# Mutations in a minibinder against human carboxypeptidase D

A valine near the end of the target chain marked the binding site, a stretch of helical surface where nonpolar side chains lay between basic ones. The target was the peptidase M14 domain of human carboxypeptidase D, and the binder was a 69-residue miniprotein. All structures and binding effects described here were computed, not measured.

Target sequence: RYHSYKDLSEFLRGLVMNYPHITNLTNLGQSTEYRHIWSLEISNKPNVSEPEEPKIRFVAGIHGNAPVGTELLLALAEFLCLNYKKNPAVTQLVDRTRIVIVPSLNPDGRERAQEKDCTSKIGQTNARGKDLDTDFTNNASQPETKAIIENLIQKQDFSLSVALDGGSMLVTYPYDKPVQTVENKETLKHLASLYANNHPSMHMGQPSCPNKSDENIPGGVMRGAEWHSHLGSMKDYSVTYGHCPEITVYTSCCYFPSAARLPSLWADNKRSLLSMLVEV

Starting binder sequence: LNRIERIFLMIARARTRQQIADAAKAAAQFIVDSHLKDPGDTDPEMAASPEQIARLFDELRDLQRRLRQ

Predicted starting complex, target first:
């Protein structure tokens, strides 16, 4: 079942209530329509600095019509909390890694989108009609973009960022802007390939999406500018100004698939998500 | 020797950068598999004490640091 903004807020507050020893919930700011942009921290000492502990962030819902990433991150958060002190590997991971989850960067767009809408752009933009993945610049104009830039990206030192989006099945790495190469290309391509290879089908590179049925994506990984060139992306901002490598995972050909698909989408992505945590 | 014990041997024998990368991959894959292990799973190949898992995390972090140099 998909979480509305109300359901999402209740879910996150419930995690903090039930697991206060490993969670901290903060508000990065308000969306255009005054919804909270939630940030959930999972660590063995939440809200306490540990300089040697690597930090990773997961950000979903930049496009509100693609809520699969939001649901995957809620499932990941719940998985880590439920298994902490019950599974030794999960316990070691949470004890050794600071994990930050921003499950819905565009909650206003998400509230406009509808389940089973595979192709339309309804809910993609924020409430002012802006594609937030074109607003990540030094002159960011949208409250959602400013909130994550000012209160997360520029405020904390992250070793890795994973963005989740939809409309295809591949991983892209920087840059999305039209340049020929990125510094640290091999590291970024390695991280992207690790995700794709741990997914059951993404690495095969033939996602068979309705509007892209003959697309070939060798290894399931592509440089963003070679796939769909654009300016002002979060991943480019993270590398250039946030000093943090970021990959973008496109988790589903259908933007907003039936809720019946969510268990299989979690099953298909959980190994890849955990591999990002182990790699950082 | 079970799977985690074979991985510890692989780590101990790794000298070249490729051998270090292969050992890191094997360690990371075991740790991910251990996250996904059901509580009732008695697969002898997945048997590992909490202490062995903690040690494997330590070894993996060391291998990863060496690969980044």
């Amino acid at each position: 079942r998909y979480h509305s903004y109300k359901d999402l807020s209740e879910f996150l507050r419930g995690l903090v209530m039930n697991y206060p020893h490993i969670t901290n919930l903060t508000n990065l700011g308000q969306s255009t329509e005054y919804r909270h942009i939630w940030s959930l921290e999972i660590s063995n000492k939440p809200n306490v600095s540990e300089p040697e502990e690597p930090k990773i962030r997961f950000v979903a819902g930049i496009h509100g019509n693609a809520p699969v990433g939001t649901e995957l991150l809620l499932a990941l958060a719940e998985f880590l909390c439920l298994n902490y002190k019950k599974n030794p590997a999960v316990t070691q991971l949470v004890d050794r890694t600071r994990i930050v989850i921003v499950p819905s960067l565009n909650p206003d767009g998400r509230e406009r989108a509808q389940e089973k809408d595979c192709t339309s752009k309804i809910g993609q933009t924020n409430a002012r009609g802006k594609d937030l993945d074109t607003d990540f610049t030094n002159n960011a104009s949208q409250p959602e973009t400013k909130a994550i830039i000012e209160n997360l990206i520029q405020k904390q030192d992250f070793s890795l960022s994973v963005a989740l989006d939809g409309g295809s099945m591949l991983v892209t790495y920087p840059y999305d802007k039209p340049v020929q190469t990125v510094e640290n290309k091999e590291t970024l391509k390695h991280l992207a390939s690790l995700y794709a290879n741990n997914h059951p089908s993404m690495h095969m590179g033939q996602p068979s999406c309705p509007n892209k049925s003959d697309e070939n994506i060798p290894g399931g990984v592509m440089r963003g500018a070679e796939w769909h060139s654009h300016l002002g992306s979060m991943k480019d901002y993270s590398v250039t100004y946030g000093h943090c490598p970021e990959i973008t995972v496109y988790t589903s050909c259908c933007y907003f698939p039936s809720a019946a698909r969510l268990p299989s989408l979690w099953a298909d992505n959980k190994r890849s998500l955990l591999s990002m945590l182990v790699e950082v | 020797l079970n799977r985690i014990e074979r991985i510890f041997l692989m780590i101990a024998r790794a000298r070249t950068r490729q051998q270090i990368a292969d050992a890191a991959k094997a360690a990371a894959q075991f740790i991910v598999d251990s996250h996904l292990k059901d509580p009732g799973d008695t697969d002898p190949e997945m048997a590992a004490s909490p202490e062995q898992i903690a040690r494997l995390f330590d070894e993996l972090r060391d291998l990863q640091r060496r690969l980044r140099q």

The binder's second helix ran from target Asn87 and Ala89 across to Arg271 and that valine, Val278, while its third helix lay mainly along target Pro88 to Arg96. Each trial mutated the working design, the best so far, and was judged against it.

## Trial 1: Phe57 to Leu

Binder Phe57, in the third helix, rested against target Ala89, Gln92, Leu93 and Arg96. With leucine there, computed binding went down, and the mutation was dropped. Leu57 lost target Ala89 but kept the rest, suggesting that the smaller side chain covered this patch less fully.

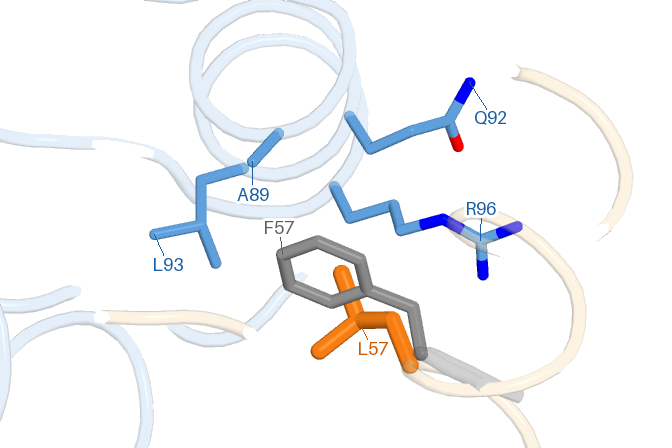
Phe57 to Leu beside target Ala89, Gln92, Leu93 and Arg96, with the old side chain gray, the new one orange and target residues blue. Only one of the repeated predictions is pictured each time, with dashes for its possible hydrogen bonds; the text follows the consensus of the predictions, so the two can differ.

## Trial 2: Arg61 to Ile

Isoleucine replaced binder Arg61, a third-helix residue hydrogen-bonded to the backbone of target Val278. Predicted binding was about the same, so arginine stayed. Ile61 only grazed target Arg96, and binder Gln64 also lost its bond to target Val278; these bonds apparently contributed little.

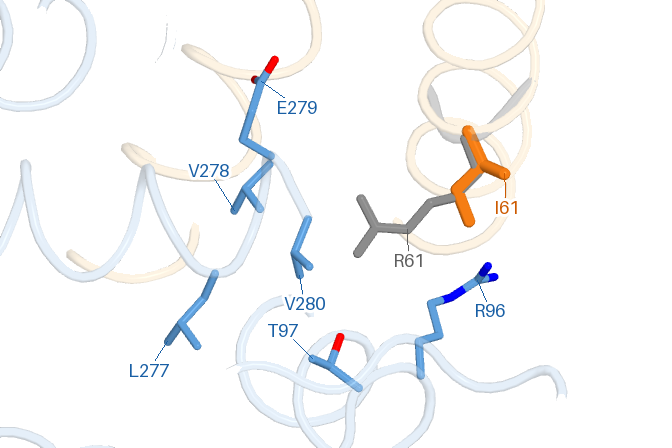
Arg61 to Ile, with target Arg96, Thr97 and Val278.

## Trial 3: Pro50 to Tyr

In the third helix, binder Pro50 lay against target Pro88 and was changed to tyrosine. The variant performed much the same in silico and was not retained. Tyr50 contacted target Pro88, Thr91 and Gln92 and hydrogen-bonded to the last, while binder Phe57 lost target Ala89. The gains and loss may have offset each other.

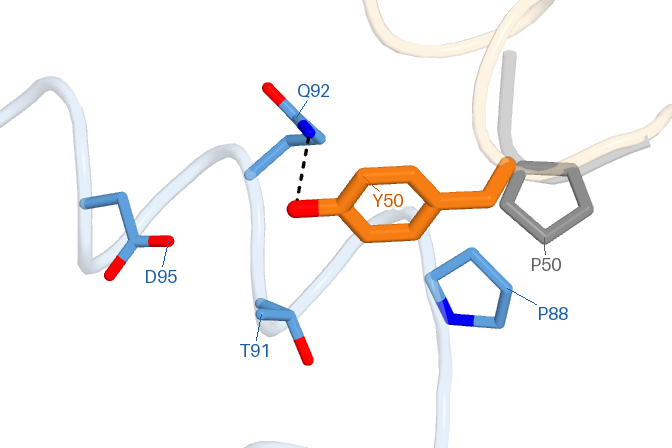
Pro50 to Tyr, with target Pro88, Thr91 and Gln92.

## Trial 4: Ile31 to Phe

Binder Ile31, which met target Val278 from the second helix, became phenylalanine. This was a poorer predicted binder and was set aside. The ring reached target Ala89 as well as Val278, but binder Phe57 lost Ala89, and binder Ala54 lost its backbone hydrogen bond to target Arg96. The added bulk probably disturbed the seating of the third helix.

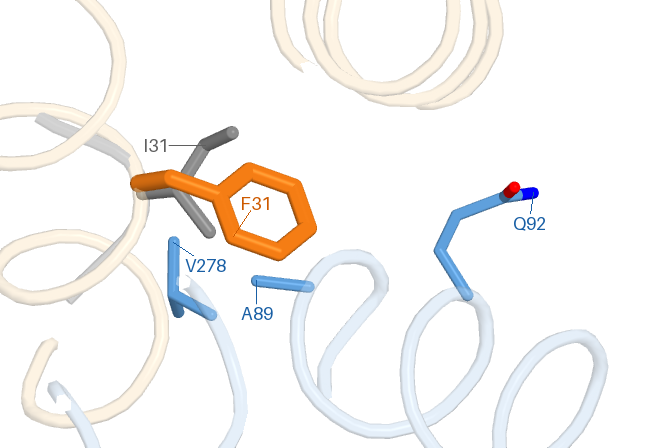
Ile31 to Phe, with target Ala89, Gln92 and Val278.

## Trial 5: Ala28 to Gln

Glutamine replaced binder Ala28, a second-helix residue that scarcely reached target Val278. The variant was predicted to bind more tightly and became the working design. Gln28 lay against target Leu194 and Val278 and hydrogen-bonded to the backbone of target Ser275. Its length and polar tip seemingly outweighed losses elsewhere: binder Phe57 left target Ala89, and binder Gln64 no longer bonded to target Val278.

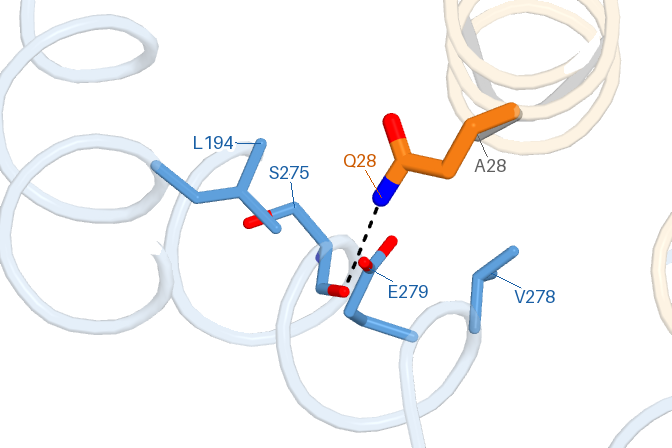
Ala28 to Gln, with target Leu194, Ser275 and Val278.

## Trial 6: Leu60 to Ile

Binder Leu60, in the third helix, made only glancing contact with target Val278. When it became isoleucine, computed binding fell sharply, and leucine was kept. Ile60 made the same faint contact, while binder Gln28 exchanged target Leu194 and Ser275 for a hydrogen bond to Glu279. The direct contacts did not explain so large a fall; branching nearer the backbone may have upset the binder's own packing.

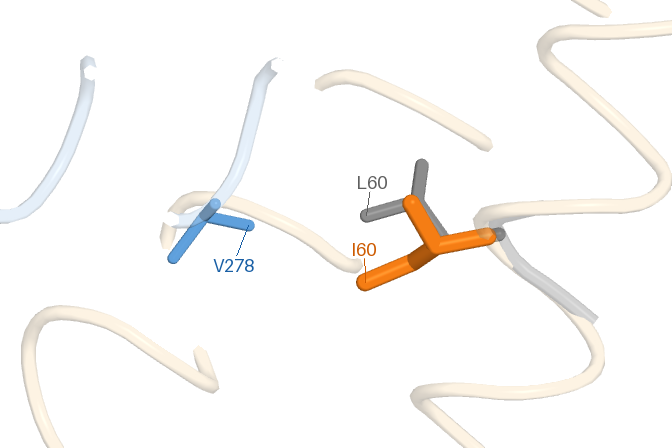
Leu60 to Ile, with target Val278.

## Trial 7: Ala54 to Val

Valine was placed at binder Ala54, which sat against target Gln92 and bonded to target Arg96 through the third helix's backbone. The variant was predicted to bind far more weakly and was discarded. Val54 still met Gln92, but the bond to Arg96 was gone. A branched side chain was plausibly too bulky for so close an approach.

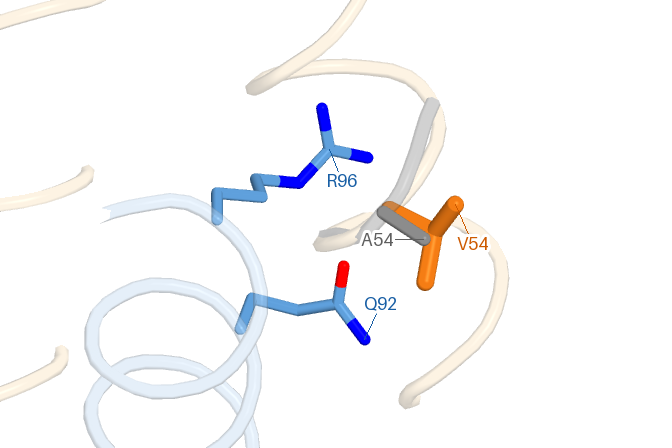
Ala54 to Val, with target Gln92 and Arg96.

## Trial 8: Phe57 to Gln

Binder Phe57, now resting on target Gln92, Leu93 and Arg96, was mutated to glutamine. The result underperformed by a wide margin in silico, and phenylalanine remained. Gln57 merely skimmed the patch, and binder Ile53 and Ala54 lost their packing against target Pro88 and Gln92, respectively. Together with the leucine result, this suggested a need for a large nonpolar surface.

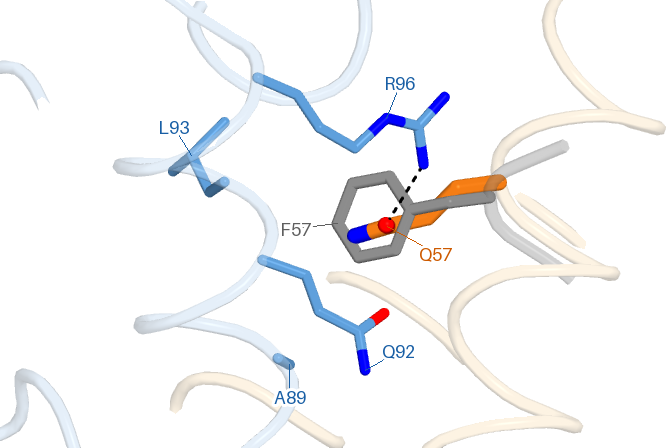
Phe57 to Gln, with target Ala89, Gln92, Leu93 and Arg96.

## Trial 9: Asp33 to Met

Binder Asp33 formed a salt bridge from the second helix to target Arg271. Substituting methionine gave a much poorer predicted binder, which was not carried forward. Met33 hardly touched the arginine, and binder Val32 lost its contact with it too. The negative charge probably both attracted Arg271 and held it where Val32 could meet it.

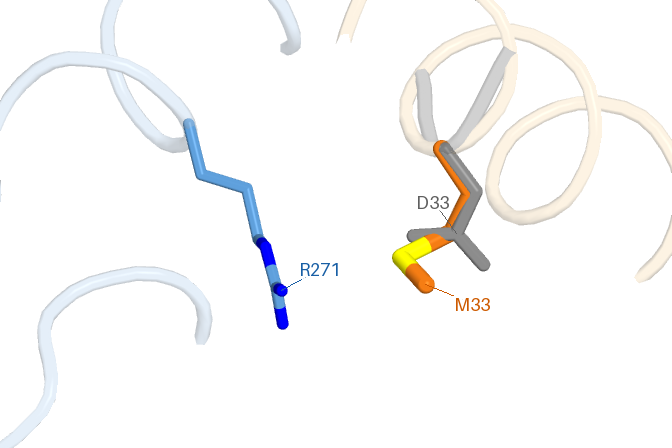
Asp33 to Met, with target Arg271.

## Trial 10: Asp58 to Ser

Serine replaced binder Asp58, the third-helix partner in a salt bridge with target Arg96. Computed binding hardly moved, and aspartate stayed. Ser58 hydrogen-bonded to the same arginine, and binder Gln64 regained its bond to the target Val278 backbone. A neutral polar partner therefore seemed sufficient here.

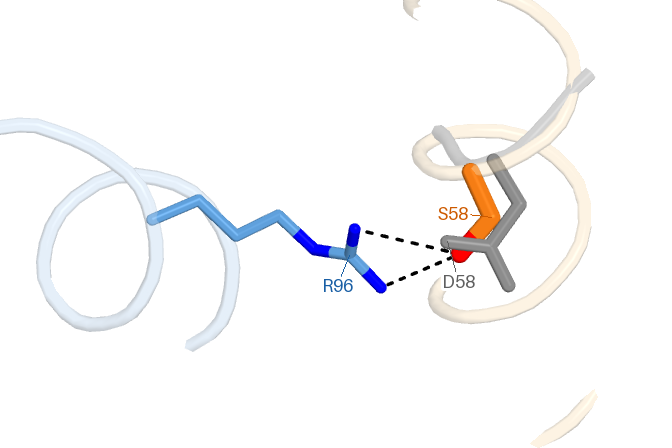
Asp58 to Ser, with target Arg96.

## Trial 11: Leu36 to Asp

Binder Leu36, in the second helix, lay across target Lys270, Arg271 and Leu274 and was changed to aspartate. The variant was predicted to bind more weakly, so leucine was retained. Asp36 formed a salt bridge with Lys270 but gave up the packing, and binder Val32 lost target Val278. Lysine and arginine have long hydrocarbon stems, and covering these and Leu274 apparently mattered more than pairing charges.

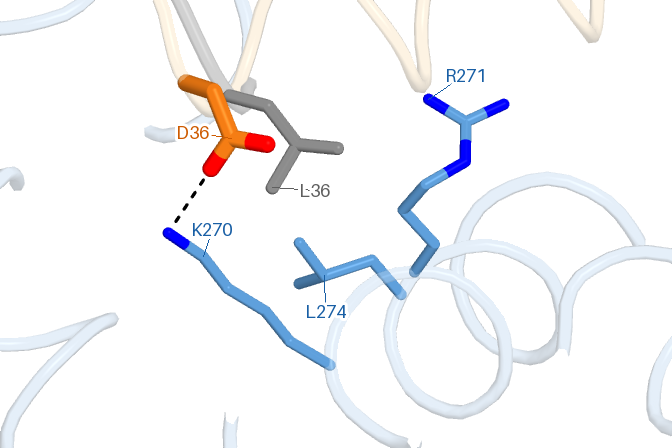
Leu36 to Asp, with target Lys270, Arg271 and Leu274.

## Trial 12: His35 to Ile

Binder His35, in the second helix, sat among target Ala89, Val90, Leu93 and Leu274. It hydrogen-bonded to the Ala89 backbone and, through its own backbone, to target Asn87. With isoleucine in its place, computed binding went up, and this became the working design.

Ile35 kept the bond to target Asn87 and nestled against Phe79, Ala89, Val90 and Leu274. Binder Phe57 regained target Ala89, while binder Gln28 lost target Leu194. The nonpolar pocket likely suited an aliphatic side chain well enough to repay the lost hydrogen bond.

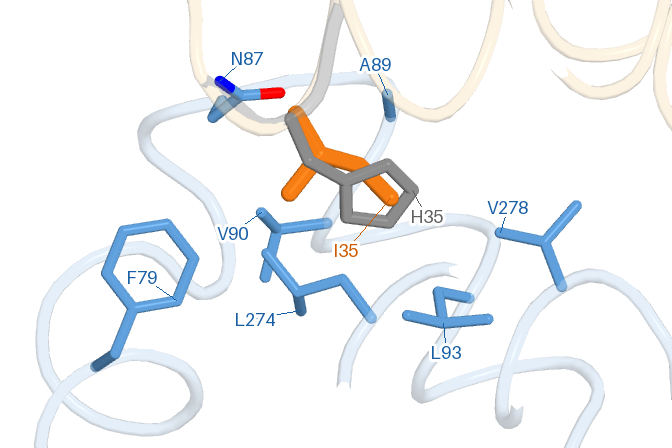
His35 to Ile, with target Phe79, Asn87, Ala89, Val90 and Leu274.

## Trial 13: Ile35 to Tyr

Binder Ile35, lodged against target Phe79, Ala89, Val90 and Leu274, was next mutated to tyrosine. This underperformed badly in silico, and isoleucine was kept. Tyr35 reached target Leu93 and Val278 but lost Phe79. Binder Gln28 switched its bond from target Ser275 to Glu279, and binder Val32 shifted from target Val278 to Leu274. Like histidine, this polar aromatic residue probably fitted the pocket less well than isoleucine.

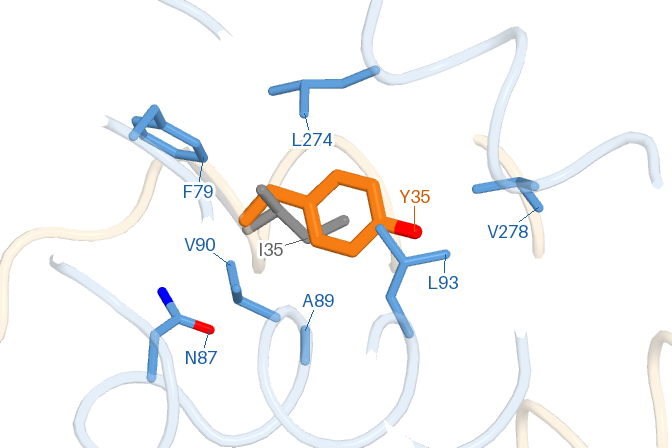
Ile35 to Tyr, with target Phe79, Val90, Leu93, Leu274 and Val278.

## Trial 14: Pro50 to Ala

Alanine replaced binder Pro50, still in contact with target Pro88. Predicted binding was essentially unchanged, and proline stayed. Ala50 only brushed Pro88. Since neither tyrosine nor alanine made a clear difference, the position appeared tolerant.

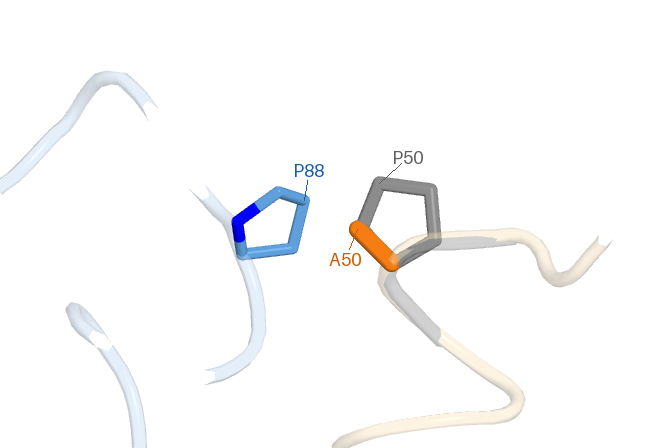
Pro50 to Ala, with target Pro88.

## Trial 15: Ser34 to Asp

Binder Ser34, in the second helix, bonded through its backbone to target Asn87. Changing it to aspartate left computed binding about level, and the mutation was not adopted. Asp34 grazed target Asn87 and Ala89, and neither it nor binder Ile35 kept a backbone bond to Asn87. New packing, including binder Ile35 on target Leu93 and binder Gln28 on target Leu194, may have compensated.

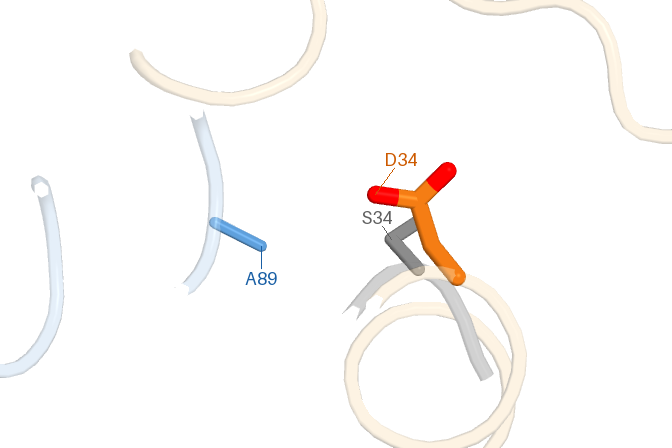
Ser34 to Asp, with target Ala89.

## Trial 16: Arg61 to Leu

Binder Arg61, by now only in faint contact with target Pro54, became leucine. The variant was a comparable predicted binder and was not kept. Leu61 made no lasting contact with the target, and there had presumably been little to lose.

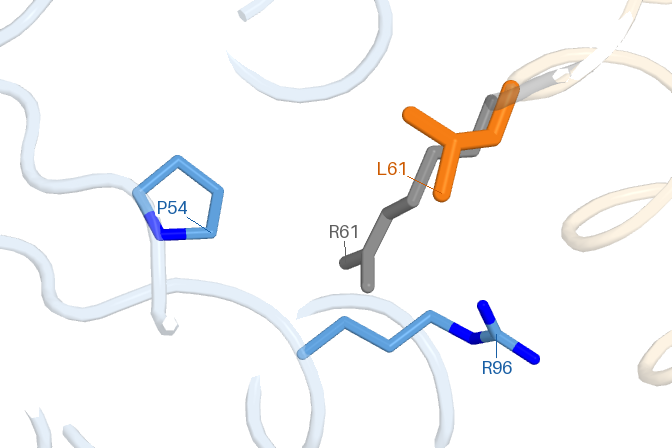
Arg61 to Leu, with target Pro54 and Arg96.

## Trial 17: Arg61 to Gln

Glutamine was also tried in place of binder Arg61, at the fringe of target Pro54. Computed binding held roughly steady, leaving the working design unchanged. Gln61 just brushed target Arg96. With charged, polar and nonpolar side chains faring alike, this position seemed peripheral.

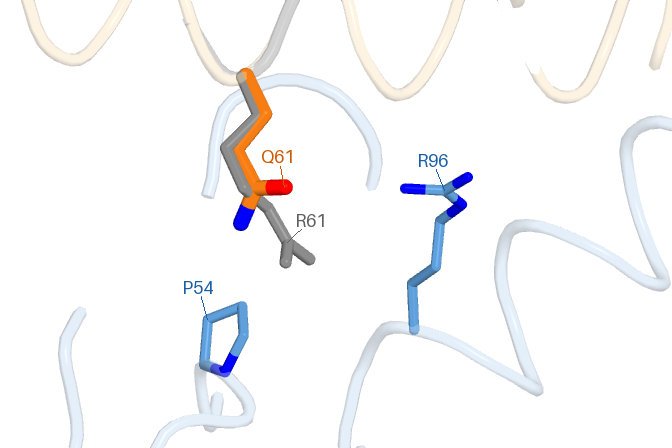
Arg61 to Gln, with target Pro54 and Arg96.

## The final design: Ala28 to Gln with His35 to Ile

The best design carried Ala28 to Gln and His35 to Ile, both in the second helix. It was predicted to bind far more tightly than the starting design, and its interface was modelled with confidence.

Final binder sequence: LNRIERIFLMIARARTRQQIADAAKAAQQFIVDSILKDPGDTDPEMAASPEQIARLFDELRDLQRRLRQ

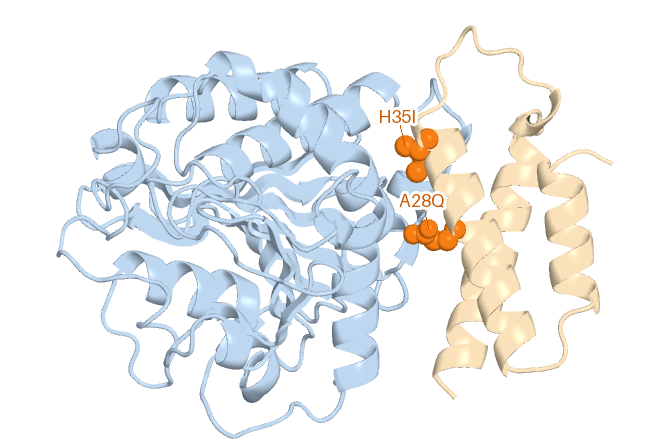
The final complex, with the target pale blue, the binder pale orange and the side chains from Ala28 to Gln and His35 to Ile as orange spheres.

## What the predictions favored

The predictions favored a closely fitted nonpolar center. This meant isoleucine at binder position 35, in the pocket of target Phe79, Ala89, Val90 and Leu274, and phenylalanine at binder position 57, over target Ala89, Gln92, Leu93 and Arg96. Binder Ile31 and Leu36 extended this surface, as did Val32 and Ile53, which were never varied.

Around that center, the predictions favored glutamine at binder position 28, reaching the backbone of target Ser275, and aspartate at binder position 33, facing target Arg271. Binder position 58 accepted serine or aspartate opposite target Arg96, and binder positions 34, 50 and 61 tolerated the mutations tried.

The binder changes to avoid, on these predictions, were aromatic rings at 31 and 35, smaller or polar side chains at 57, loss of the charge at 33, an acid at 36, and branching next to the backbone in place of Ala54 or Leu60.